Biochemist: Which surface does the binder cover? The target is a carboxypeptidase regulatory-like domain-containing protein from Gillisia limnaea.

Target sequence: MSVKNPEYIGKKEFSNTFNYFREIFRSINHEIPNLYYNFTKYRISMKNLSRISLFVMLLFQSCIKGDDVNECPGICSEEFRNITVEIKDAEGNPVALDSYRVINTVNGNELSTEINDSEFQYFRENGIYPIFSDLYSEEFRQQEITINFKGYIDEVEVISSNYEVGADCCHVYYISGERELQIDQ

Starting 64-residue minibinder: SDIENIVEIDKDGTARVQAKRPLTEEERKKLKLAIIRLLWRGLPPGRYEVTVDEKGNIEVKKIQ

Predicted structure:
Amino acid sequence: MSVKNPEYIGKKEFSNTFNYFREIFRSINHEIPNLYYNFTKYRISMKNLSRISLFVMLLFQSCIKGDDVNECPGICSEEFRNITVEIKDAEGNPVALDSYRVINTVNGNELSTEINDSEFQYFRENGIYPIFSDLYSEEFRQQEITINFKGYIDEVEVISSNYEVGADCCHVYYISGERELQIDQ
Amino acid sequence: SDIENIVEIDKDGTARVQAKRPLTEEERKKLKLAIIRLLWRGLPPGRYEVTVDEKGNIEVKKIQ
């Protein structure tokens, strides 16, 4: 979740499997061509390159065996969940960040929610910052992800902390990560 | 028309909502956003009457 400039209201609904596949493909594609180029002291024939491309494609398909069909047949409880982190200094006072980001570590994208100035000022006054909520339950339905919270003061990253969170068919949930943080500011 | 609800906020940052009438999908999305923003404002755990008007403005009255 980025507070500084959430200009894009892109609610991109990707299937869990599709997003996972895209990230693996991007990573493999970035590394394999470089390795292939560096490995050869000898011209690579078109046959070998084609075989490697086909092999990579097969690996993607094997990694995406669809045993995770997203079926959500039930009626959801009428509840809405909000997950926060609290930041204090060594004296126990709330820490006022100048900005913060929440990053989905699977794909590197920021979780964006429009937060107005008065809301952000309230977060700063109390040292309590939202990182995940039921605004994301549909996007991450039946997925568990790791998000990275980064906080900044004077454009310096003063804190970086990871959280495991997820969503079932209806709601988000917290899994792990330190929700009460301390920094020496 | 207004969306009137009984809302119970617990210590875990969950708001449990009982609307006084069935809601359309669009009304439910509007309610979700309004309640999450209400949770951001740090209301103490308790029971509240919450009304969301057509513009998305929120009126909150503590019951318990």

Structural biologist: It covers a strand running from E79 to N82 and a neighbouring patch that includes E119, F123, P130 and L135. The binder's second strand pairs with the target's strand through backbone hydrogen bonds, and its first helix lies across the patch. Residues we number from 78 upward are the target's, and lower ones are the binder's. All structures and effects here are computed, by comparing predicted interfaces, and none is measured.

Biochemist: If the first trial's R28Y+I36H goes into the binder, is the complex more or less stable?

Structural biologist: Far less stable, by prediction. In the starting helix, R28 forms a salt bridge with the target's E78, and I36 rests against F80, S133 and L135. The variant cannot be placed reliably, so its contacts are unknown. Losing a charge pair or putting polar histidine against a greasy patch could each be costly.

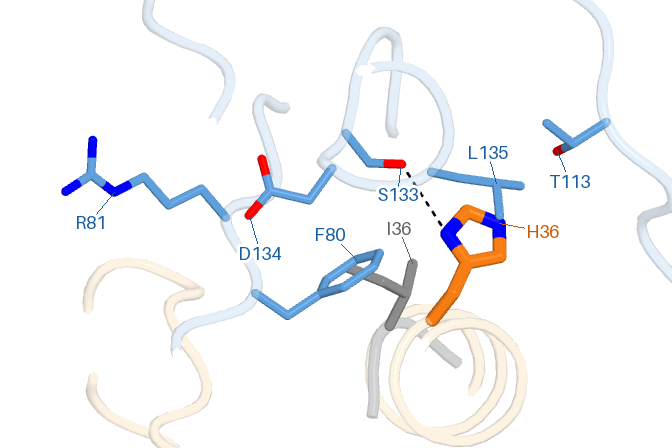
I36H near the target's F80, S133 and L135, with the old side chain gray, the new one orange and target residues blue. Each close-up shows one of several predicted models, with close polar atoms joined by dashes; the description keeps to bonds found in a majority of the models.

Biochemist: Is K32Q+G42K a stronger or a weaker candidate?

Structural biologist: Weaker, the prediction suggests. Helix residue Q32 keeps the lysine's packing on F80 and L135 and its hydrogen bond to the D134 backbone. In the loop, G42 only grazes Y122, whereas K42 reaches I128. These contacts don't explain the drop, and the starting design stays.

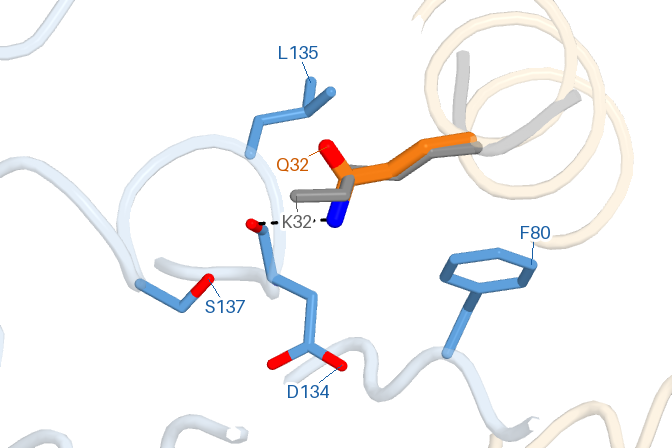
K32Q with the target's F80, D134, L135 and S137.

Biochemist: Would I35M hurt the binder's grip?

Structural biologist: No, it is predicted to improve it. Both side chains reach from the helix to the target's F80, so the partner is unchanged. Methionine is longer and unbranched, and may settle better against the aromatic ring. This becomes the best design so far, and M35 is carried forward.

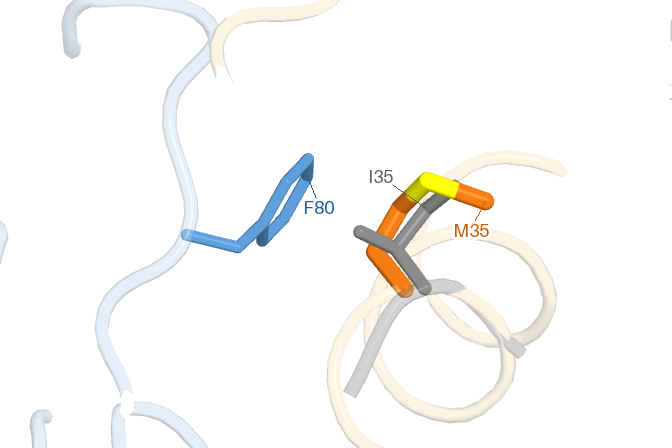
I35M beside the target's F80.

Biochemist: Does G13H+W40L make that design stickier?

Structural biologist: No, much less sticky, as modelled. The helix's W40 hydrogen-bonds to N82 and lies against T113, I115, E119, F123 and P130. Leucine keeps only T113, E119 and P130. The binder also loses K32's packing on L135 and R37's salt bridge with E119. On the strand, G13 brushes F80 and N82, while H13 makes a backbone hydrogen bond with N82 and touches T84. I suspect those gains cannot replace the large indole ring.

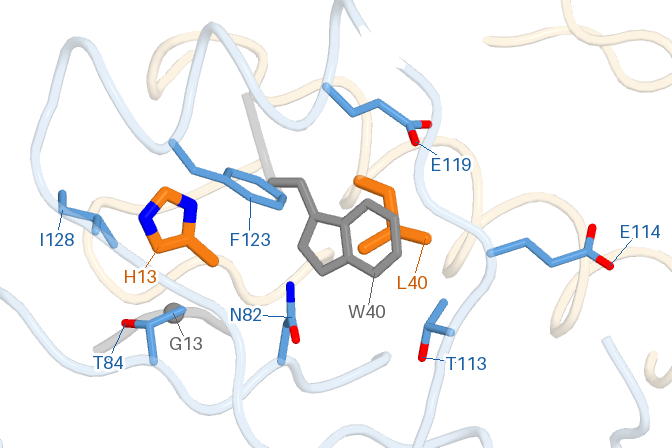
W40L and G13H with the target's N82, T84, T113, E119 and F123.

Biochemist: How would you describe the impact of L39I on binding?

Structural biologist: Strongly negative, according to the prediction. Either side chain sits against the target's N82, so the contacts leave this unexplained. Isoleucine branches closer to the backbone, which may suit this helix position poorly.

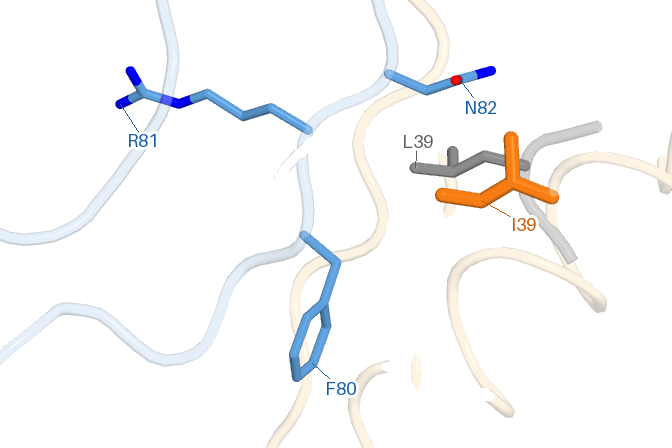
L39I near the target's F80, R81 and N82.

Biochemist: Imagine the best design so far with G13L+W40Y. How does its affinity compare?

Structural biologist: The predicted affinity is far lower. L13, like the glycine, hardly engages the target. Y40 retains T113, E119, F123 and P130 but loses I115 and the hydrogen bond to N82. Tryptophan's shape and ring NH may both matter, though position 13 changes too.

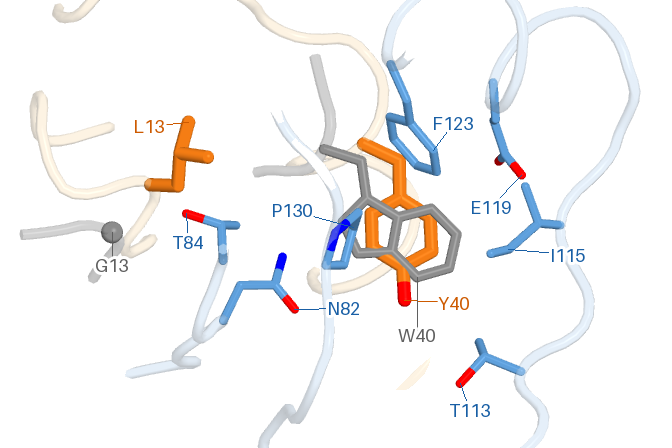
W40Y and G13L with the target's N82, T113, I115, F123 and P130.

Biochemist: With I36W+L39M, is the complex more or less stable?

Structural biologist: It is computed to be much less stable. W36 adds T113 and P130 to the isoleucine's partners, M39 lies on F80 instead of N82, and W40 gains packing on N82 and Y122. However, V17 and L31 leave F80, and R16 loses its salt bridge with E79. The extra bulk may shift the binder away from established contacts.

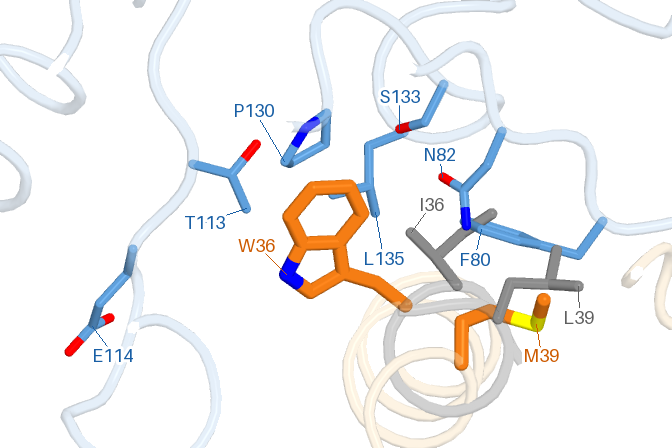
I36W and L39M with the target's F80, N82, T113, P130 and L135.

Biochemist: Does A15M give a stronger or a weaker candidate?

Structural biologist: A far weaker one, in the prediction. This strand position keeps its backbone hydrogen bond with F80, and L39 picks up F80 and R81. But L31 comes off F80, and W40 loses its hydrogen bond to N82. I infer that the longer side chain crowds the junction of strand, helix and target.

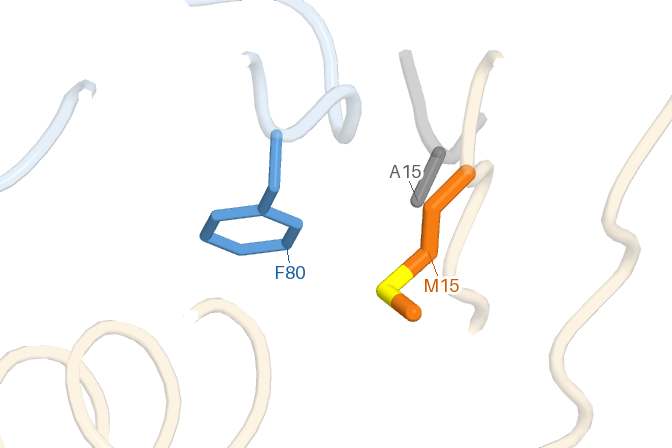
A15M beside the target's F80.

Biochemist: Would M35L+G42A hurt the grip?

Structural biologist: Yes, binding is expected to weaken sharply. L35 still meets F80, but L31 no longer does. A42 skims N126 much as glycine skims Y122. Branched leucine may fit around F80 less well than methionine, although the alanine could also be responsible.

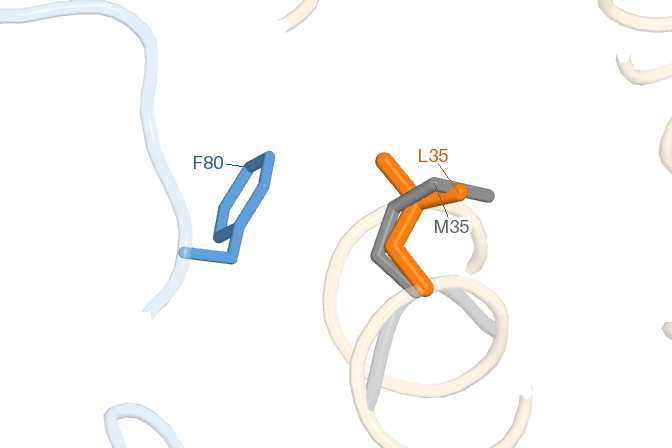
M35L beside the target's F80, with the old binder laid onto the new pose.

Biochemist: Does L31I make the binder stickier?

Structural biologist: No, it is modelled as about equally sticky. Both side chains press on F80 from the helix, so this spot seems to accept either hydrophobic shape. The best design so far keeps L31.

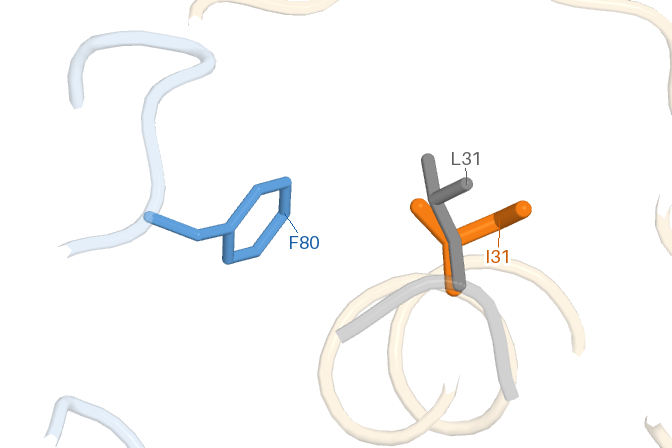
L31I beside the target's F80.

Biochemist: What is the impact of R37Y+L39Q?

Structural biologist: Very negative, the prediction indicates. The helix's R37 forms a salt bridge with E119 and hydrogen-bonds to the E114 backbone, while L39 leans on N82. No dependable pose emerges for the variant. Tyrosine cannot supply the positive charge, and glutamine makes a hydrophobic position polar, so either could contribute.

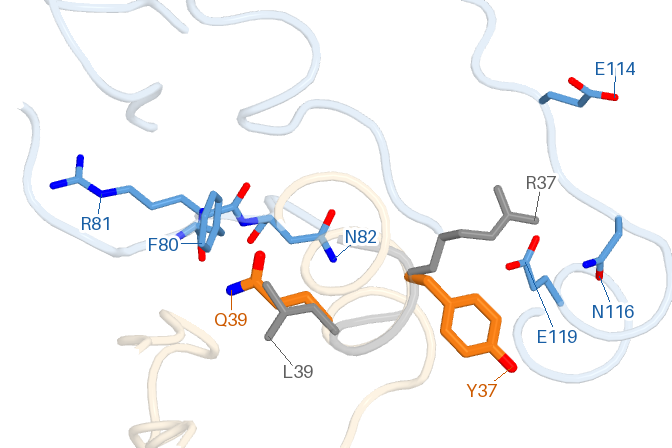
R37Y and L39Q near the target's N82, E114 and E119, with the variant laid onto the earlier design's pose.

Biochemist: Picture a version differing only by I36F+L39R. Where does its affinity stand?

Structural biologist: Lower than the best design so far, by prediction. F36 adds T113, I115 and P130, while R39 gives up leucine's packing and just brushes N82 and Y122. K32 gains a salt bridge with E138, and W40 gains packing on N82 and Y122. Yet R16 loses its E79 salt bridge, and V17 and L31 leave F80, just as with I36W+L39M. Extra helix contacts again seem to come at the expense of the target's strand.

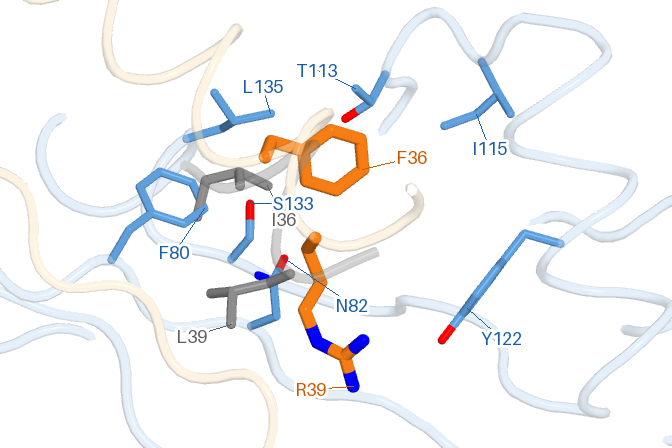
I36F and L39R with the target's F80, N82, T113, I115 and Y122.

Biochemist: Does L39F leave the complex more or less stable?

Structural biologist: The forecast is far less stable. Leucine nestles against N82, but the phenylalanine variant has no trustworthy placement, so contacts can't give the reason. Since isoleucine also does badly on its own, this position probably needs leucine's particular shape as well as its hydrophobicity.

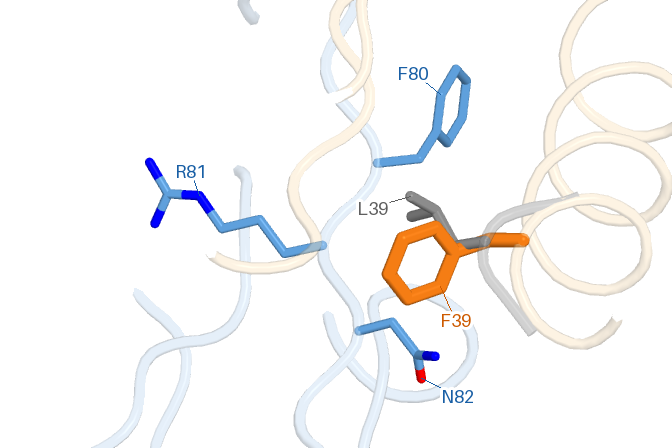
L39F near the target's F80, R81 and N82.

Biochemist: Is R28Y+K32Q a stronger or a weaker candidate?

Structural biologist: It is predicted to be weaker. Y28 trades the E78 salt bridge for packing on F80. Q32 keeps F80 and the hydrogen bond to the D134 backbone, but rests on D134 instead of L135. Removing two positive charges beside an acidic surface plausibly costs something, though neither edit is tested alone.

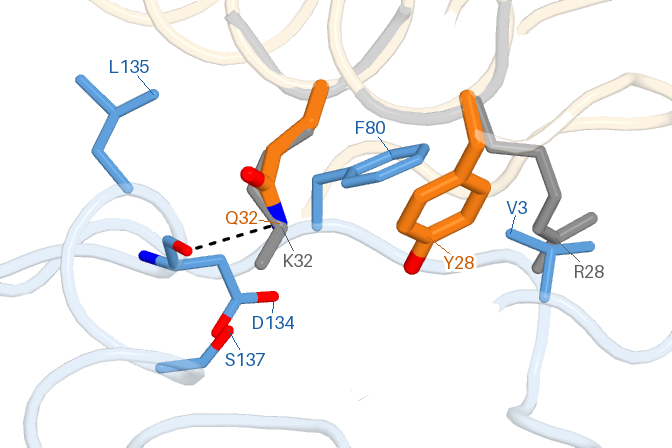
K32Q and R28Y with the target's F80, D134 and L135, the old binder laid onto the new pose.

Biochemist: Would R16N hurt the grip?

Structural biologist: No, predicted binding holds about steady. On the strand, R16 forms a salt bridge with E79, whereas N16 only grazes E78 and E79. That charge pair apparently adds little, perhaps because water competes for it. R16 stays.

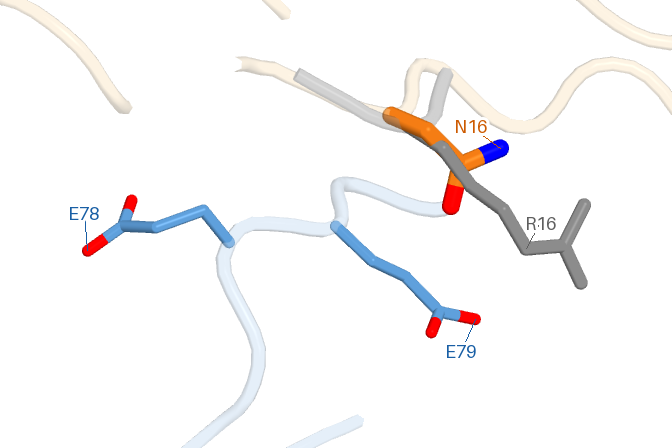
R16N with the target's E78 and E79.

Biochemist: Does L33V+G42Q make the binder stickier?

Structural biologist: Yes, stickier in the prediction, and both edits are kept. On the helix, V33 mostly withdraws from L135, which leucine touches; K32 leaves L135 too, while W40 gains it. In the loop, where glycine offers almost nothing, Q42 lies against F123 and I128 and hydrogen-bonds to N126 and the I128 backbone. Its amide can donate and accept hydrogen bonds, which may suit this partly polar spot, but the two edits' contributions can't be separated.

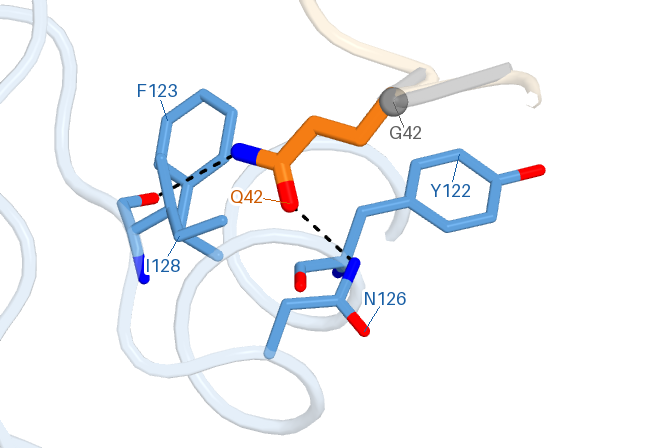
G42Q with the target's Y122, F123, N126 and I128, the old binder laid onto the new pose.

Biochemist: Which design is best overall?

Structural biologist: The one carrying L33V+I35M+G42Q. Its predicted binding is far better than the starting design's, and its interface is modelled with confidence.

Final sequence: SDIENIVEIDKDGTARVQAKRPLTEEERKKLKVAMIRLLWRQLPPGRYEVTVDEKGNIEVKKIQ

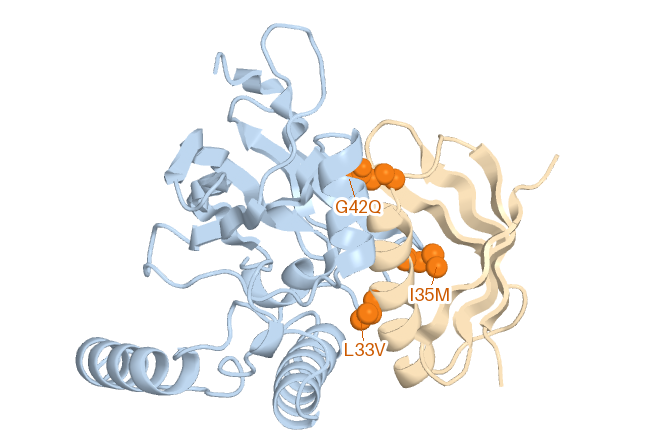
The whole final complex, with the target pale blue, the binder pale orange and side chains that differ from the start as orange spheres.

Biochemist: So what does this target want from a binder?

Structural biologist: The predictions favor backbone pairing through G13, A15 and V17, with a small side chain at 15. They favor hydrophobic residues around the target's F80: V17, leucine or isoleucine at 31, methionine at 35 and isoleucine at 36. Leucine at 39 and tryptophan at 40 carry the contacts with N82, and W40 also spans the patch around F123 and P130. Glutamine at 42, tested alongside valine at 33, extends the interface to N126 and I128.

On the same predictions, I would keep the positive charges at 28, 32 and 37, though that evidence comes from paired edits, while the one at 16 looks dispensable. Avoid methionine at 15 and replacements for L39, and be wary of rings at 36 or anything smaller at 40. Added contacts are a poor guide when they come with losses around F80.